Scientist: The site on this DinB family protein from Bacillaceae sets exposed hydrophobic side chains and a strand's backbone beside polar and positively charged groups. How can a 92-residue minibinder satisfy them all?

Target: MQAKSNSSIFTTSLLQALCHKTELAEYFLRKHKINPEDEWISTASMVDCLFHVEEKVGSSTLKRIGANIAHAAPAPAPIKGSFYEFLEVDLNDIYKMNHQQLNAGFSVLPVKGNYLVDLNNNPYPITFNRGLIAGFSFKHQALHNIFEVDKDRIMVERVI

Starting binder: NDDDDEDMAKVKKLFEEFKKLTPGLGPKLTRKPKHKVEFSLSGGKSFVYDLKKKTFQNKEALVEFVEKLDESARTLLIKIFHTLDNIDVDDN

In silico complex, binder last:
């Protein structure tokens, strides 16, 4: 039983985060046996690819990949709820729609007017997930301080 | 590094547009050491954006800053911060 991730946006988001260095993007995809024309890819392959990109190119690139995915993600209707309602409900629904055979997601806990995002059951690099949350924050016309508390948790502090 | 200069040029271009949307508010953007950018309005406190951590410092000043802006200025400011979030300041 092998987990699968939806890759419809991933390849484009990777290329954009690498400043359109096509040969470099193709290197990472080939190294991890990711066919850019596949709609679904091995979750392990995507995870390994992301960690490899972080190692060779840096954590800022992973944040950009996450933010690019958030930017490109379909918004079926104008965003109507608060960003915190989005984090608690909608983000996990989006995650479940984009994975097969994987019970991964986000556990979100309110902490003194802020939100703590627990990634213990999430296989992706924390910097990728931070980038994803930041991208959705901008998409909601909001600003947050988003920072890693430890290897498994991200704090989301409202700024505006 | 040349990439940092080009990226900050995009931010400065957007900030010039922001100044046009905020006549009389006197907005300033100042590059600071250690990958920091400082923002203020005339007569107001400043807040700082850390380009490496991608976080805001002195967020009470940021709230006061934003409260003085109309909708179009707020939208442009968010675009400026989105642009800053995309700037790579890791070691080259």
């Amino acid at each position: 039983m092998q987990a699968k991730s939806n890759s419809s946006i991933f390849t484009t988001s990777l290329l954009q985060a690498l400043c359109h260095k096509t040969e470099l993007a193709e290197y990472f995809l080939r190294k991890h046996k990711i066919n850019p024309e596949d709609e679904w890819i091995s979750t392990a392959s995507m995870v390994d690819c992301l960690f490899h990109v972080e190692e060779k190119v840096g954590s800022s690139t992973l944040k950009r990949i996450g933010a690019n995915i958030a930017h490109a993600a379909p918004a079926p209707a104008p965003i109507k709820g608060s960003f915190y309602e989005f984090l608690e409900v909608d983000l996990n629904d989006i995650y479940k729609m984009n994975h097969q055979q994987l019970n991964a997601g986000f556990s979100v806990l309110p902490v003194k007017g802020n939100y703590l995002v627990d990634l213990n059951n999430n296989p992706y690099p924390i910097t990728f997930n931070r980038g994803l949350i930041a991208g959705f924050s901008f998409k909601h016309q909001a600003l947050h301080n988003i920072f890693e508390v430890d290897k498994d948790r991200i704090m989301v502090e409202r700024v505006i | 590094n040349d990439d940092d200069d080009e990226d900050m040029a995009k931010v400065k271009k957007l900030f010039e547009e922001f100044k046009k949307l905020t006549p009389g508010l006197g907005p300033k953007l100042t590059r600071k050491p250690k990958h920091k950018v400082e923002f203020s309005l005339s007569g107001g406190k400043s807040f700082v954006y850390d380009l490496k951590k991608k976080t805001f410092q002195n967020k009470e000043a940021l709230v006061e800053f934003v409260e003085k802006l109309d909708e179009s200025a707020r939208t442009l400011l968010i675009k400026i911060f989105h642009t800053l979030d995309n700037i790579d300041v890791d070691d080259n």

Colleague: Initially, binder F56 hydrogen-bonds through its backbone to target N145, while binder helices 2 and 3 cover the target's F138, L143, V159 and I160. Every structure and binding outcome here is computed, not measured.

Scientist: Does V63A in the binder reduce binding?

Colleague: No, predicted binding holds. In helix 2, valine only grazes target V159 and alanine makes no lasting contact, so little seems at stake. The starting design stays.

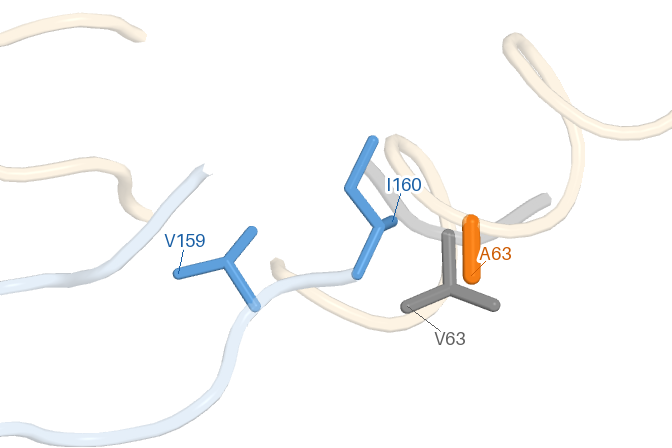
V63A near target V159 and I160, with the old side chain gray, the new one orange and target residues blue. In every panel, a dashed line is a polar contact in that particular model; the text counts only contacts that most of the models share.

Scientist: Does K59P/T75S retain, exceed or fall short of the starting design's binding?

Colleague: It exceeds it in the prediction, becoming the best design so far. Proline keeps lysine's contact with target V159 and may stiffen helix 2. In helix 3, serine hydrogen-bonds to target Q141, which threonine hardly reached. Either mutation could be responsible.

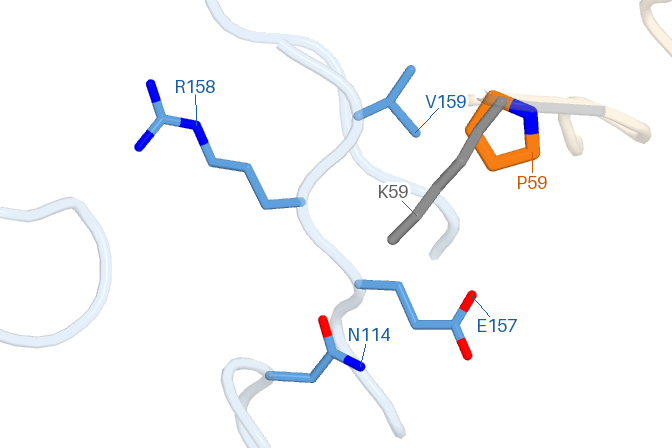
K59P with target E157, R158 and V159.

Scientist: After adding T55I, how well does it bind?

Colleague: Probably better than before, so the mutation is kept. On strand 4, threonine rests against target N145, while isoleucine also reaches F147. Replacing a hydroxyl with hydrocarbon may suit this spot beside an aromatic ring.

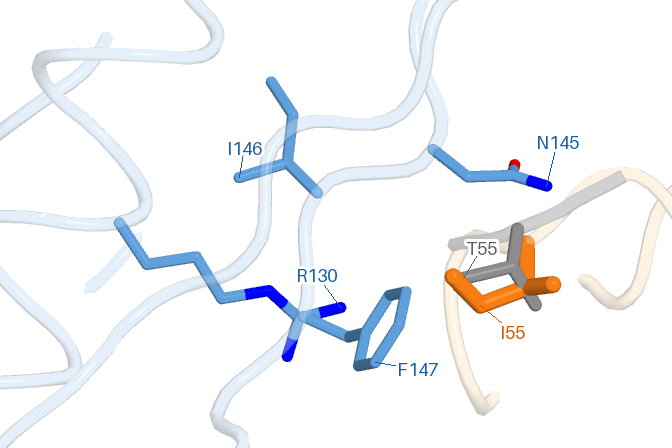
T55I with target N145 and F147.

Scientist: If we make K13R/I78V/N86M, do we lose affinity?

Colleague: No, predicted affinity is kept, without a gain to carry forward. Binder position 13 stays off the interface. V78 keeps isoleucine's contacts with target Q141 and L143 and adds F138, while position 86 trades packing against target R64 for a backbone hydrogen bond to it. Salt bridges form elsewhere, but binder K53 loses its hydrogen bond to target R130, so effects may cancel.

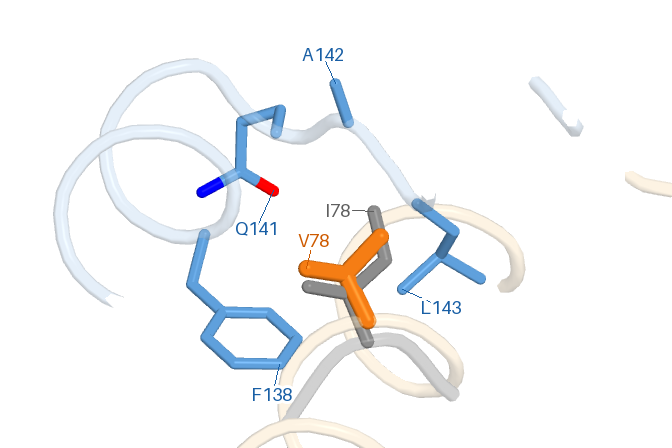
I78V with target F138, Q141 and L143.

Scientist: Does L62I/I78L/D88H reduce binding?

Colleague: Yes, the variant is predicted to bind less well and is dropped. I62 adds target I160 to V159, and L78 keeps the same partners. H88 touches target C19 and hydrogen-bonds to T61 and R64, but forfeits aspartate's salt bridge with R64. Binder I55 also leaves target F147. Lost charge pairing or altered side-chain branching could be the cost.

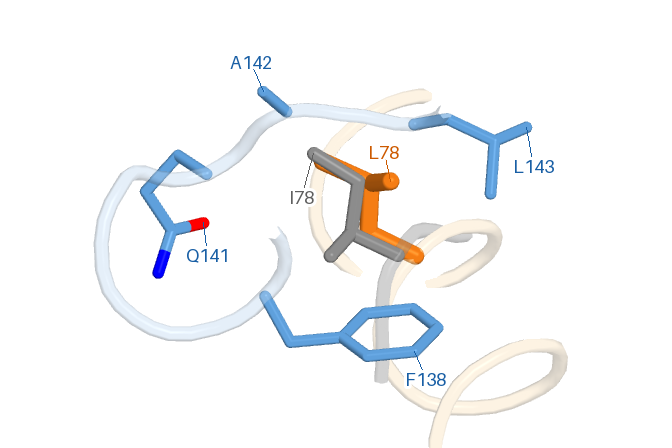
I78L with target Q141 and L143.

Scientist: How does K53A/I55L/F81L compare with the best design so far?

Colleague: Its computed binding falls short, so we leave it. A53 keeps the backbone hydrogen bond to target R130, L55 still meets N145 and F147, and L81 still meets L143. Elsewhere, binder F56 loses target V159 as binder L62 gains L143. Such similar contacts explain little.

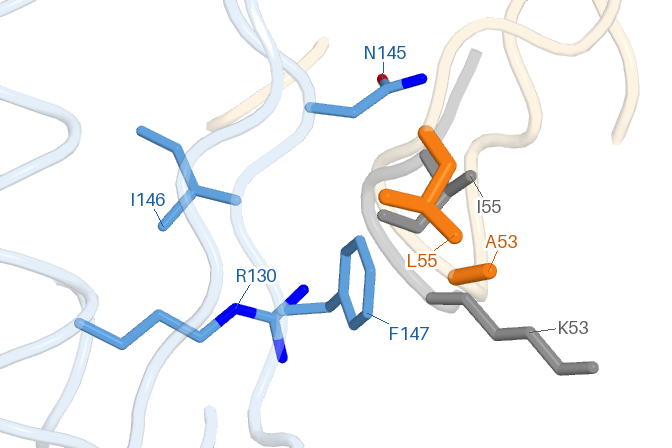
I55L and K53A with target R130, N145 and F147.

Scientist: How well does it bind after F56Y/I78F/H82F?

Colleague: Probably far less well, and none is kept. Y56 holds the backbone bond to target N145 but no longer packs against it. F78 adds target F138 and A142, and F82 reaches beyond F138 to A67 and H71. Despite that wider coverage, the bulkier groups may fit poorly together.

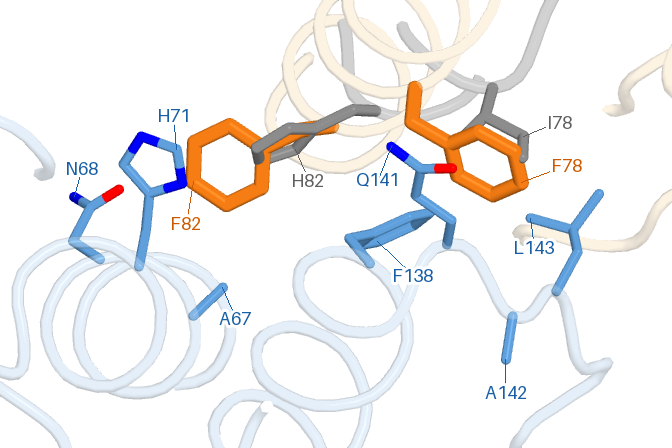
I78F and H82F with target A67, H71, F138 and L143.

Scientist: Would K54H/N86M/I87M cost us affinity?

Colleague: No, we gain predicted affinity, making this the best design so far. H54 hydrogen-bonds to target K63, which the like-charged lysine scarcely touched. M86 extends from target R64 to K63 and A67, plausibly lying along their hydrocarbon portions, while position 87 stays out of contact. Binder H82 gains a hydrogen bond to target H71, although the D88 salt bridge and K53 hydrogen bond disappear. N86M brought no gain in its earlier combination, so credit remains unassigned.

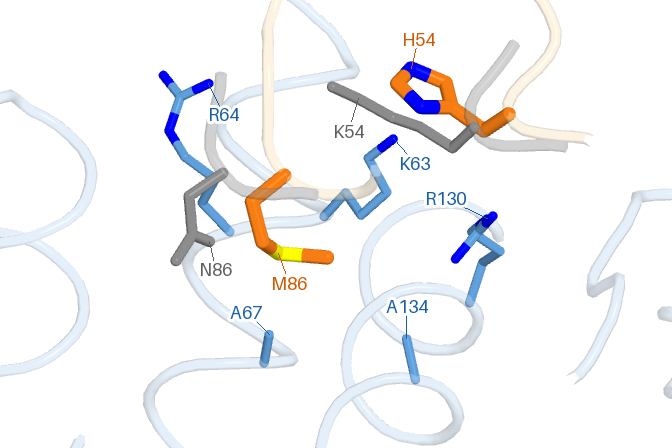
N86M and K54H with target K63, R64 and A67.

Scientist: Does D3Q/I78V weaken binding?

Colleague: No, modelled binding holds, and the best design so far stands. Q3 gives up aspartate's contact with target C19 and merely brushes R64. V78 loses target A142 and I160 but retains F138, Q141 and L143, suggesting that a smaller branched residue covers the essentials.

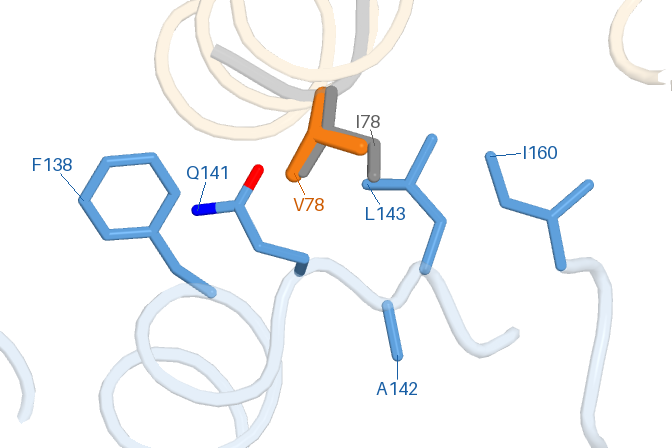
I78V with target F138, Q141, A142, L143 and I160.

Scientist: Does I55N/R74F match, exceed or trail that design?

Colleague: It trails far behind in predicted binding and is set aside. Polar N55 keeps target N145 but loses F147. F74 lies against target Q141, which arginine only skimmed. Binder P59, K79 and H82 also lose interactions, hinting at a wider disturbance from either mutation.

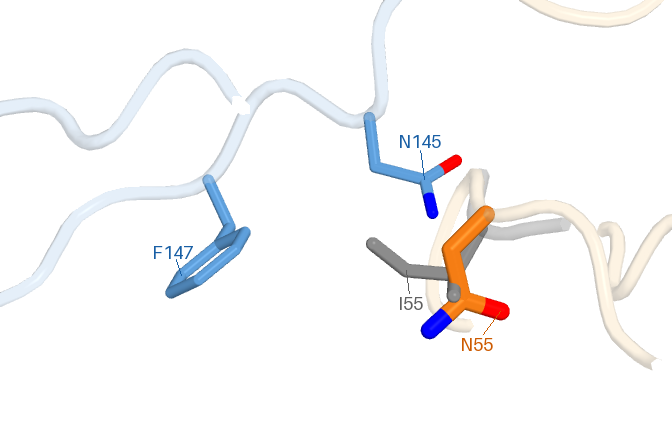
I55N with target N145 and F147.

Scientist: After F56Y/R74A, how well does it bind?

Colleague: Probably much less well, so neither carries forward. Y56 keeps its backbone bond but exchanges target V159 for H144, and A74 makes no lasting contact. Binder H54 and H82 lose their hydrogen bonds. Tyrosine's hydroxyl may be awkward among hydrophobic neighbours, though removing arginine could also matter.

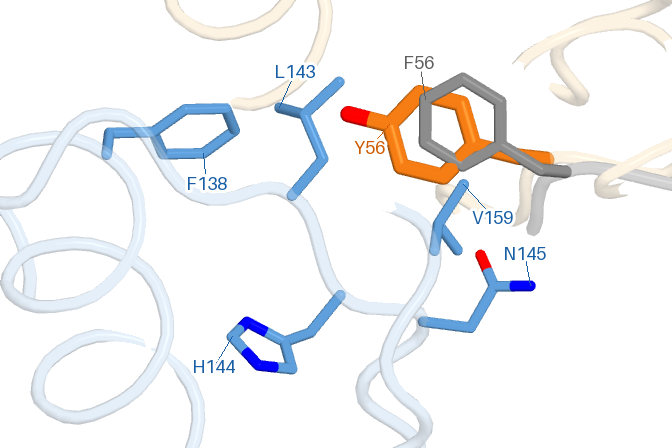
F56Y with target L143, H144, N145 and V159.

Scientist: Do we lose affinity with R74L/D88E?

Colleague: Yes, predicted affinity falls sharply, and the variant is dropped. L74 just grazes target I160. The longer E88 swaps aspartate's hydrogen bond to target S60 for a salt bridge with R64, while binder I55 and I78 lose target F147 and F138, respectively. Arginine 74 is again missing, but its faint contacts don't explain such a loss.

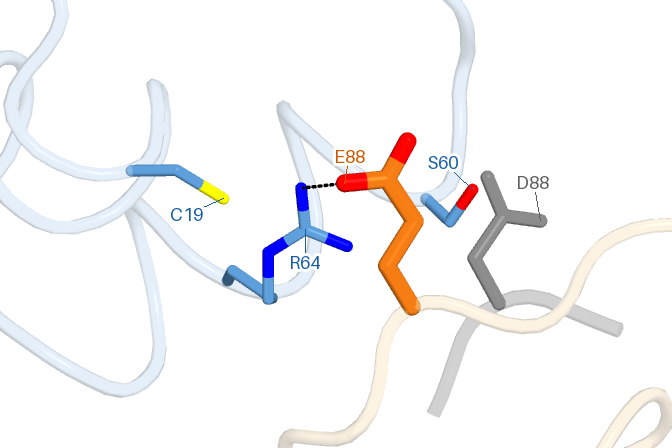
D88E with target S60 and R64.

Scientist: Does F81M/D85S reduce binding?

Colleague: Yes, computed binding weakens, so neither is kept. M81 still touches target L143. S85 preserves the backbone bond to target K63, but without a charge it loses the salt bridges to K63 and R130. Binder H82 also leaves target H71. The missing charge is a plausible cause, as is the missing ring, since F81L also appeared in a weaker variant.

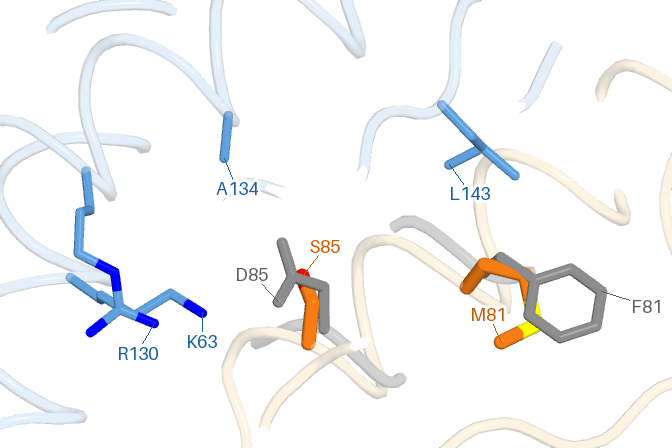
D85S and F81M with target K63, R130 and L143.

Scientist: Where does F56Y/R74L stand against the best design so far?

Colleague: Far short of it in the prediction, and it goes no further. Y56 keeps phenylalanine's partners and adds target H144, while L74 has no stable contact. Binder P59 loses target V159, and K79 loses F138. Both mutations recur in poor variants, but neither appears alone.

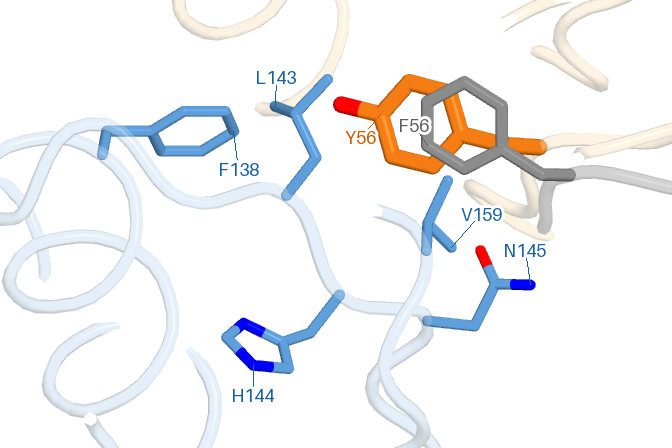
F56Y with target L143, H144, N145 and V159.

Scientist: And how well does it bind after I55A?

Colleague: Probably about as well as before, so isoleucine stays. Alanine keeps target N145 and loses F147, while binder R74 and L77 settle against target I160. Reaching F147 therefore seems dispensable, and nonpolar character may matter more than length.

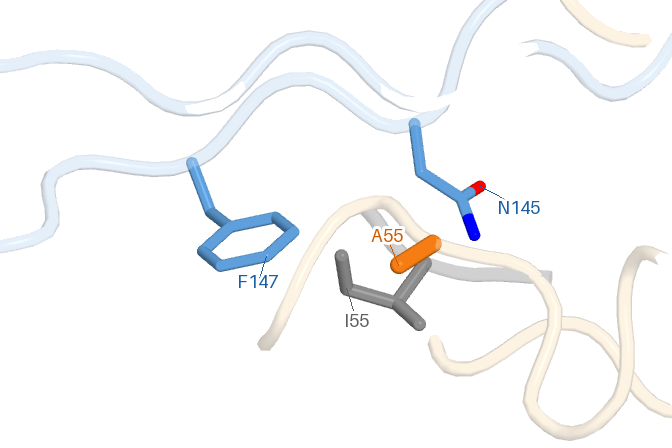
I55A with target N145 and F147.

Scientist: Which design is best overall?

Colleague: The one carrying K54H/T55I/K59P/T75S/N86M/I87M. It is predicted to bind far better than the start, with a confidently modelled interface.

Final binder: NDDDDEDMAKVKKLFEEFKKLTPGLGPKLTRKPKHKVEFSLSGGKSFVYDLKKHIFQNPEALVEFVEKLDESARSLLIKIFHTLDMMDVDDN

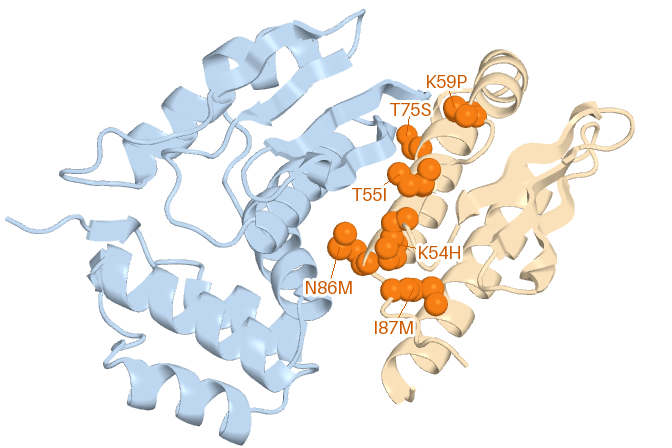
The final complex, with the target pale blue, the binder pale orange and side chains that differ from the start as orange spheres.

Scientist: What does this target want from a binder?

Colleague: The predictions favor a hydrophobic centre: binder F56 against target L143 and V159 with its backbone bonded to N145, isoleucine or valine at 78 against F138, and F81 on L143. Isoleucine or alanine suits position 55, and P59, L62 and V66 cover target V159 and I160.

Around that centre, they favor hydrogen-bonding partners: binder H54 for target K63, S75 for Q141, H82 for H71 and D88 for S60. Acidic D85 pairs with target K63 and R130, and M86 lies beside A67.

They disfavor variants that put tyrosine at binder 56, phenylalanine at 78 and 82, or asparagine at 55, or that replace R74, F81 or D85. Those mutations all came in combinations, so each warning is tentative.